Scientist: The target is an Activator of Hsp90 ATPase homologue 1/2-like C-terminal domain-containing protein from Spirochaetia.

Target sequence: MNENDVVVRKTIEMNREQVFQAWLDTASMAKWFCPIPGGRSEVQCDASVGGQFKIDMIAPDGDTVPHWGIYKTIDPHELLEFTWNSPNASDTVVRIEFKAVNDGTELTLIHSGLDTEKGRNGHRDGWTSILERLSESLVAVG

Starting nanobody: DVQLQESGGGLVQAGGSLRLSCAASGSIFDFLAIGWWRQAPGKEREFVARINKRGSIKLADSVKGRFTISIDSAENTLALQMNRLKPEDTAVYYCFAFDFGPYWGQGTQVTVSS

A model of the two together, with the target as the first chain:
Amino acid sequence: MNENDVVVRKTIEMNREQVFQAWLDTASMAKWFCPIPGGRSEVQCDASVGGQFKIDMIAPDGDTVPHWGIYKTIDPHELLEFTWNSPNASDTVVRIEFKAVNDGTELTLIHSGLDTEKGRNGHRDGWTSILERLSESLVAVG
Amino acid sequence: DVQLQESGGGLVQAGGSLRLSCAASGSIFDFLAIGWWRQAPGKEREFVARINKRGSIKLADSVKGRFTISIDSAENTLALQMNRLKPEDTAVYYCFAFDFGPYWGQGTQVTVSS
């Protein structure tokens, strides 16, 4: 971990297998993978190492922001790593670690390569919102 | 840290007008989008209006023709001109900006009496 990395942690009351799978399940991601309240996403992904993904984050007003990248590591239930590109990020890397804990899964998201403090702060807040929405999506289903 | 501060709320009679302002701690042009949401008592926040980085304006259907959103570049503020106000416009109005991070102001109360 580098001092300029964005790190966001969330404990989700769900087992690692389900928390991990939500990051590769396009129907699930459509519901939570957007930081704007009431927003949704349209997701296309080839969930294999070297596979590409595209995530169009859609605000309730219809405004759409594209995000895209390539999967670098897929270690089932333990580690997911991919590149992250958008109007606010170029050739950055997101690494997600999944640790089993007493009450479910501790998810640690590490976002590297964001060159400005403004970009790091914005992404910290955006990932925090996204992880809250993921947690609500998984825990509400039960 | 992004800070958004609303002003201009208050009490107004139906048919009246109010102008809301939102001041941002950094350049207002650095966001992918900036706009207004509102929350009436017992309801979820709902979209009102926004300007995106390309200059495109979107308004909720319920306020089209009555509300106008604009940016004052000299003052670095976002404005919402609200005309022909109705009791159903009563809400806390929030300035909202987005650049992957969602940013909210503290809100300003607008009350429209019949």
């Amino acid at each position: 971990m580098n001092e300029n990395d964005v790190v966001v942690r969330k404990t989700i009351e769900m087992n690692r297998e389900q928390v991990f799978q939500a990051w590769l399940d396009t129907a699930s991601m459509a519901k939570w993978f957007c930081p704007i309240p009431g927003g949704r996403s349209e997701v296309q992904c080839d969930a294999s190492v070297g596979g590409q993904f595209k995530i169009d984050m859609i605000a309730p007003d219809g405004d759409t922001v594209p995000h895209w990248g390539i999967y670098k590591t897929i270690d089932p239930h333990e580690l997911l790593e991919f590149t992250w590109n958008s109007p606010n990020a170029s050739d950055t890397v997101v690494r997600i670690e999944f640790k089993a804990v007493n009450d479910g899964t501790e998810l640690t998201l590490i976002h590297s390569g964001l060159d400005t403090e403004k970009g790091r702060n914005g992404h910290r807040d955006g990932w925090t919102s996204i992880l809250e929405r993921l947690s609500e999506s998984l825990v509400a289903v039960g | 840290d992004v800070q958004l501060q609303e002003s201009g709320g208050g009490l107004v009679q139906a048919g009246g007008s109010l102008r809301l302002s939102c001041a941002a701690s950094g350049s207002i042009f650095d966001f992918l989008a900036i706009g207004w949401w509102r929350q009436a008592p017992g309801k979820e926040r709902e979209f009102v209006a926004r300007i995106n980085k390309r200059g495109s304006i979107k308004l909720a259907d319920s306020v089209k023709g009555r509300f106008t959103i604009s940016i004052d570049s000299a003052e670095n503020t976002l404005a919402l001109q609200m005309n022909r106000l109705k009791p159903e416009d009563t809400a806390v109005y929030y300035c909202f900006a987005f650049d992957f991070g969602p940013y909210w102001g503290q809100g300003t109360q607008v009350t429209v009496s019949s």

How does it sit, numbering each chain sequentially rather than by an antibody scheme?

Colleague: All structures and binding outcomes here are computed, not measured. The binder's CDR3 places F100 among the target's M57, H67, W84, H123, G126, W127 and I130, and F98 against its P35 and I36. Binder D99 forms a salt bridge with target K118. From CDR2, R50 and R54 pair with the target's D61 and D63, while L32 in CDR1 rests on its V65 and N88.

Scientist: The first round changes the binder's L32. What does L32N do?

Colleague: The predicted effect is negative. Asparagine still touches target V65 and hydrogen-bonds to N88, where leucine only made close contact. Other contacts appear, but binder R54 loses its salt bridge to target D63. The new hydrogen bond may not repay the loss of a hydrophobic side chain.

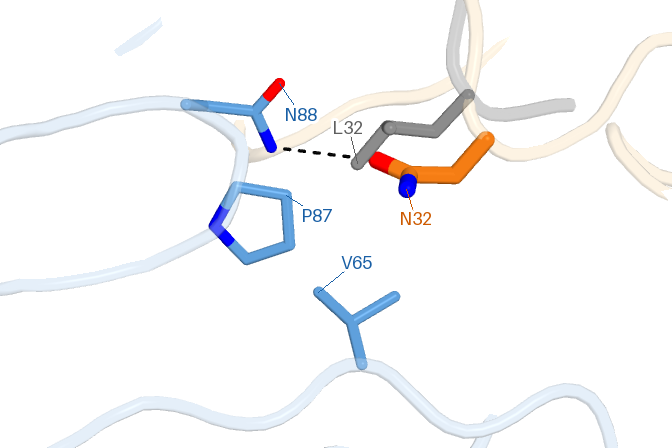
L32N near target V65, P87 and N88, with the old side chain gray, the new one orange and target residues blue. The close-ups each come from a single predicted structure, whose polar contacts are dashed; the discussion ignores those that don't recur across predictions.

Scientist: What about F100L, in CDR3?

Colleague: The calculation strongly disfavors it and cannot place the binder reliably. Leucine is hydrophobic but probably cannot fill the space the ring occupies among target H67, W84, H123 and their neighbors.

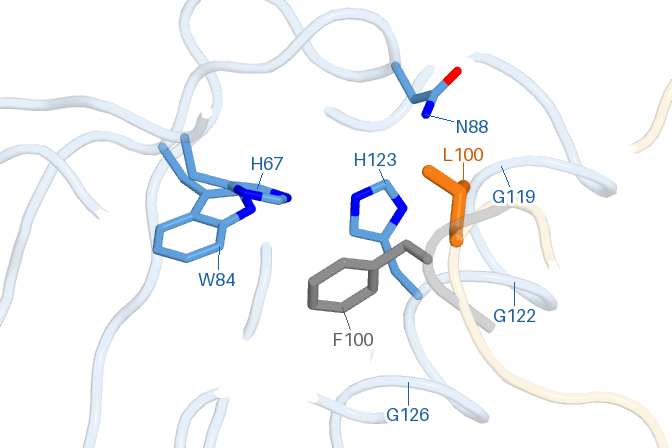
F100L with target H67, W84, H123 and G126.

Scientist: And reversing a CDR2 charge with K53D?

Colleague: That is favored by the calculation and becomes the best design so far. Neither residue holds a steady contact with the target. Elsewhere, binder D30 gains a backbone hydrogen bond to target K118, and R54 loses its bridge to D63. The benefit may be indirect; the contacts don't settle it.

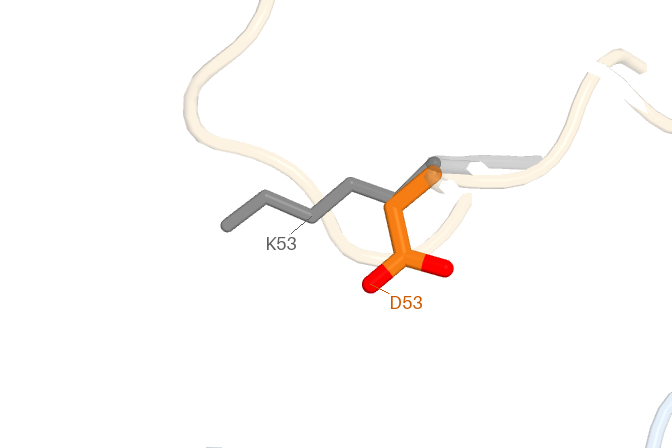
K53D, with no target residue close enough to be drawn.

Scientist: With K53D carried forward, how does F100M fare?

Colleague: Its predicted effect is strongly negative, with no dependable binding arrangement. Methionine is long and flexible, but lacks the flat face that phenylalanine offers the target's aromatic residues.

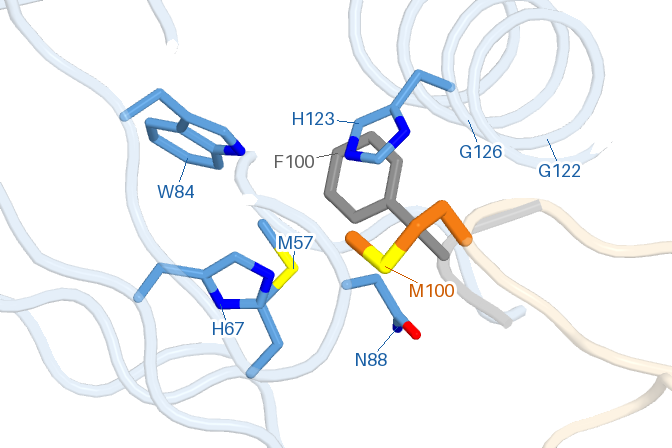
F100M with target M57, H67, W84 and H123.

Scientist: What happens with L32A?

Colleague: It is heavily disfavored, and the binder's position becomes uncertain. In the best design so far, leucine touches target V65, P87 and N88. Alanine likely falls short of them. Together with asparagine, this suggests a need for hydrophobic bulk.

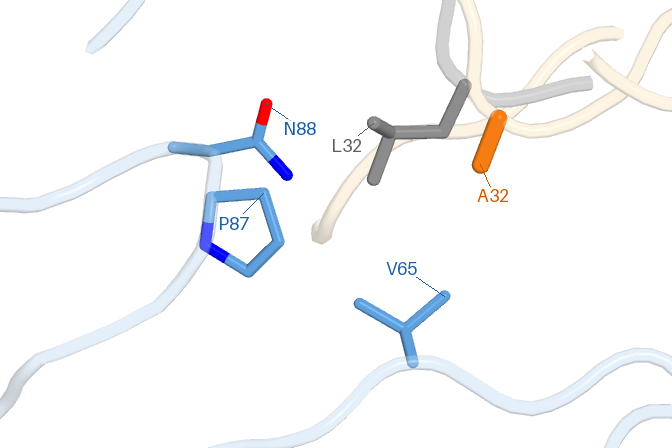
L32A beside target V65, P87 and N88.

Scientist: And F100I?

Colleague: The calculation strongly disfavors it, giving no trustworthy pose. Isoleucine branches near the backbone and has no ring to lay against target W84 or W127. Across all three replacements, hydrophobicity alone seems insufficient.

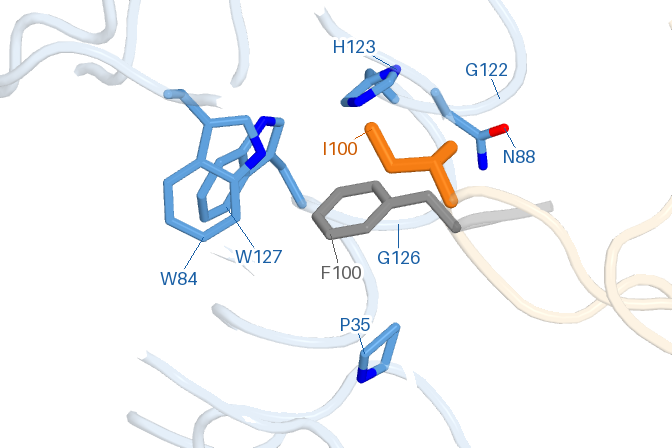
F100I laid onto the earlier design's pose, with target W84, H123 and W127.

Scientist: The next round is A33V, in CDR1.

Colleague: The predicted effect is large and negative. Both side chains only graze target D63. Binder D1 and K58 pick up contacts, while R50 loses its close packing with D63. Valine might crowd that neighborhood, though such modest shifts hardly explain the size of the drop.

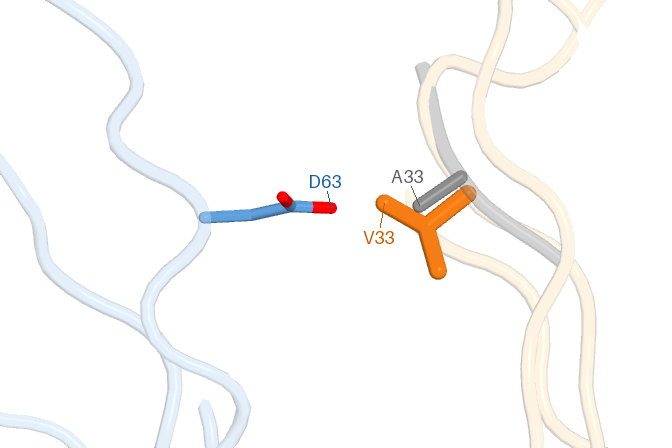
A33V near target D63.

Scientist: What does N52G do in CDR2?

Colleague: It is sharply disfavored, leaving the complex poorly defined. Asparagine only brushes target D63, so lost contact says little. Glycine may loosen the loop that faces the target's acidic patch.

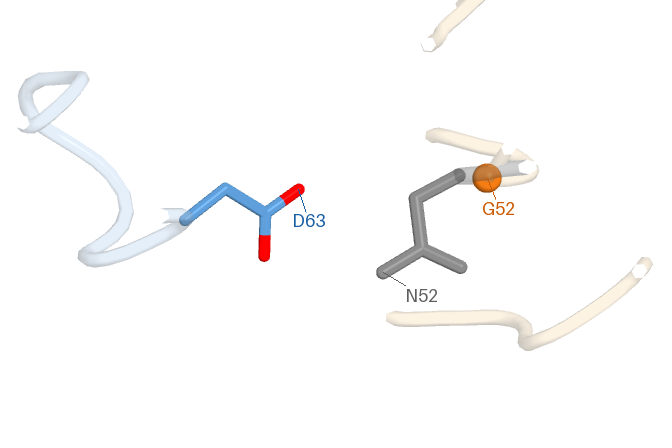
N52G near target D63.

Scientist: Back in CDR3, what about F98E?

Colleague: The predicted effect is strongly negative, and no reliable pose emerges. Phenylalanine covers target P35 and I36, whose nonpolar side chains offer nothing to compensate a buried charge.

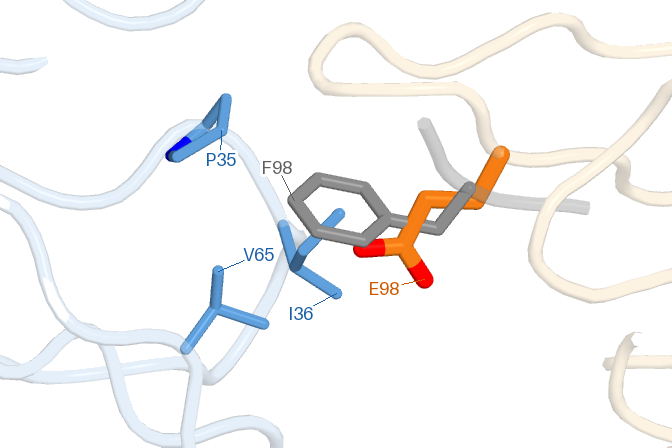
F98E with target P35, I36 and V65.

Scientist: How does R50K compare?

Colleague: The calculation heavily disfavors it and cannot settle the binder's placement. Arginine forms salt bridges with both target D61 and D63. Lysine keeps the charge, but its single amino group probably cannot span them as the broad guanidinium does.

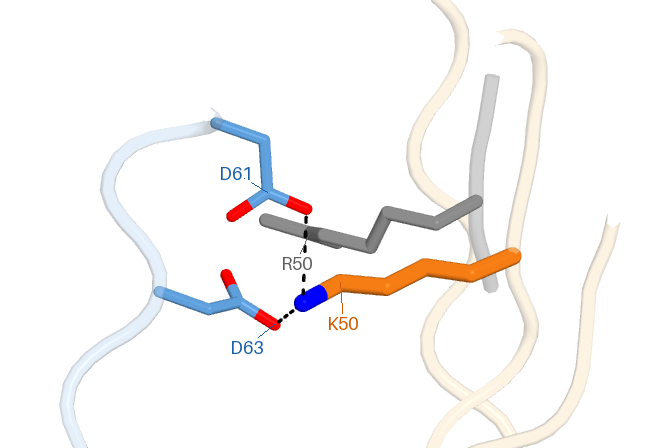
R50K with target D61 and D63.

Scientist: And F98M?

Colleague: It too is strongly disfavored, without a credible pose. Methionine is uncharged, so glutamate's charge is unlikely to be the whole story at this position. The ring's broad contact with target P35 and I36 seems to matter.

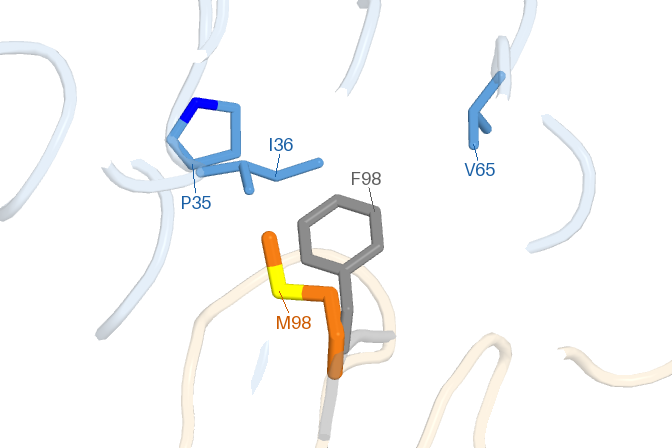
F98M with target P35, I36 and V65.

Scientist: What comes of Y103H, also in CDR3?

Colleague: The predicted effect is neutral, so the best design so far keeps tyrosine. That residue skims target N121, G122 and D125; histidine skims only D125. Binder P102 shifts from target D125 to S129, and D30 loses its hydrogen bond to K118. Position 103 looks peripheral enough to tolerate this swap.

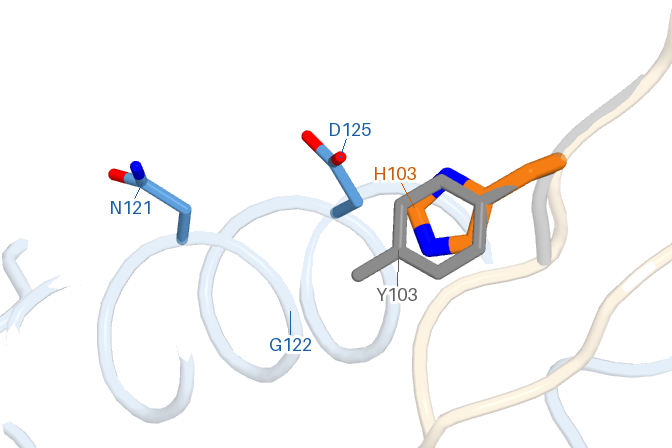
Y103H near target N121, G122 and D125.

Scientist: What about G101L?

Colleague: The calculation disfavors it by a wide margin, and the pose becomes unreliable. Glycine makes a backbone-to-backbone hydrogen bond with G122 in a target helix. Such a close approach probably leaves no room for leucine.

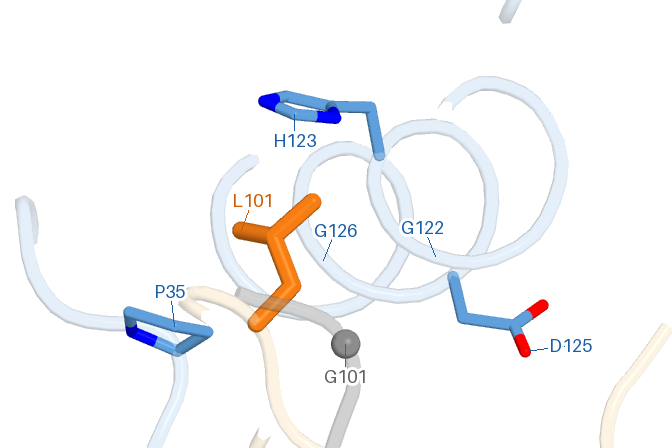
G101L with target P35, G122, H123, D125 and G126.

Scientist: And N52K?

Colleague: Its predicted effect is strongly negative. Lysine does form a salt bridge with target D63, which asparagine only brushes, and binder K58 reaches D61. But binder L32 leaves target V65, and R50 loses close packing with D61. Considering glycine as well, a compact polar residue may best preserve the local arrangement.

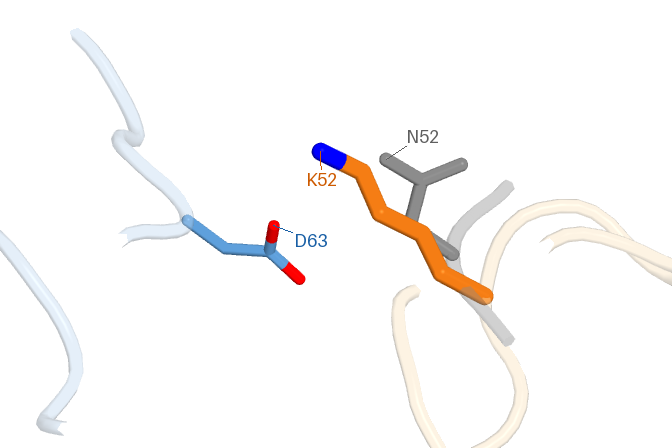
N52K near target D63.

Scientist: How does F98I fare?

Colleague: It is heavily disfavored, with no convincing placement. Like glutamate and methionine, isoleucine lacks the aromatic face that lies over target P35 and I36, which plausibly explains all three results.

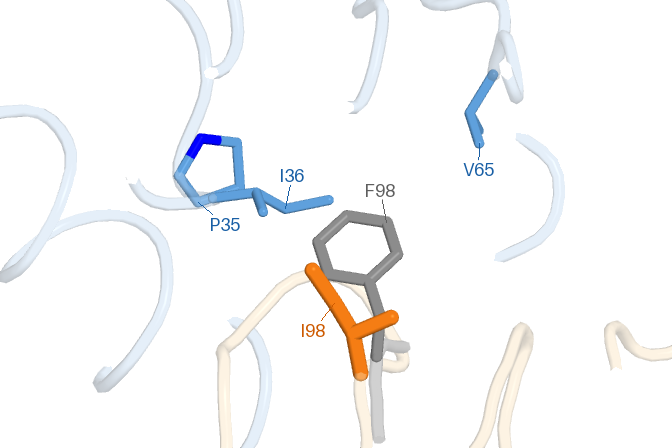
F98I with target P35, I36 and V65.

Scientist: What does P102A do in CDR3?

Colleague: The calculation strongly favors it, and it is kept. Proline rests against target D125; alanine makes a backbone hydrogen bond to D125 and touches target P37. Binder F96 also reaches P37, although L32 loses V65 and N88. Replacing proline frees a backbone NH and relaxes the loop, which may let it seat better.

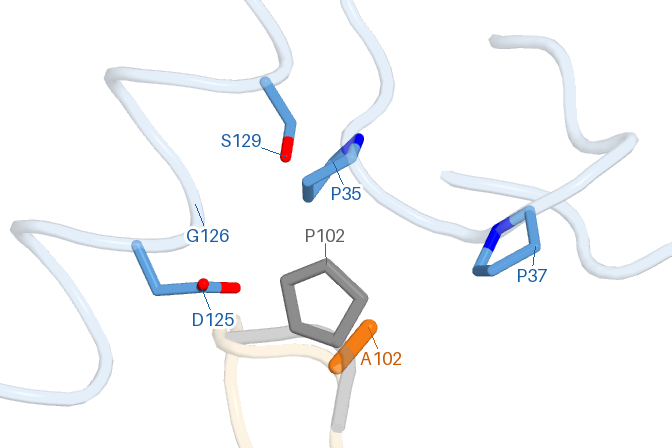
P102A with target P35, P37, D125, G126 and S129.

Scientist: Which design is best overall?

Colleague: The one carrying K53D and P102A. It is strongly favored over the start, and its predicted interface is confident.

Final sequence: DVQLQESGGGLVQAGGSLRLSCAASGSIFDFLAIGWWRQAPGKEREFVARINDRGSIKLADSVKGRFTISIDSAENTLALQMNRLKPEDTAVYYCFAFDFGAYWGQGTQVTVSS

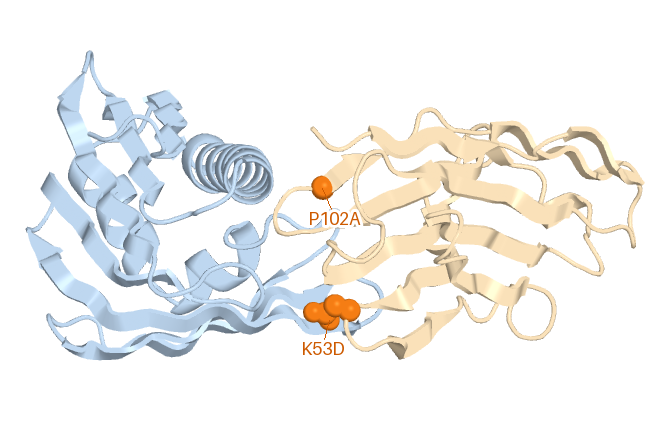
The final complex, with the target pale blue, the binder pale orange and the K53D and P102A side chains as orange spheres.

Scientist: So what does this target want from a binder?

Colleague: The predictions favor phenylalanine at binder position 100, in the pocket lined by target H67, W84 and W127, and at 98, over target P35 and I36. Beside them, they favor glycine at 101 and alanine over proline at 102, with backbone hydrogen bonds to the target helix. The target's D61 and D63 suit arginine at binder position 50, with asparagine at 52, which hydrogen-bonds to D63 in the final design. Leucine is preferred at 32, and aspartate over lysine at 53.

They argue against nonaromatic replacements for either phenylalanine, extra bulk at 33 or 101, and a smaller or polar residue at 32. Nor do they reward a new hydrogen bond or salt bridge by itself, as L32N and N52K show.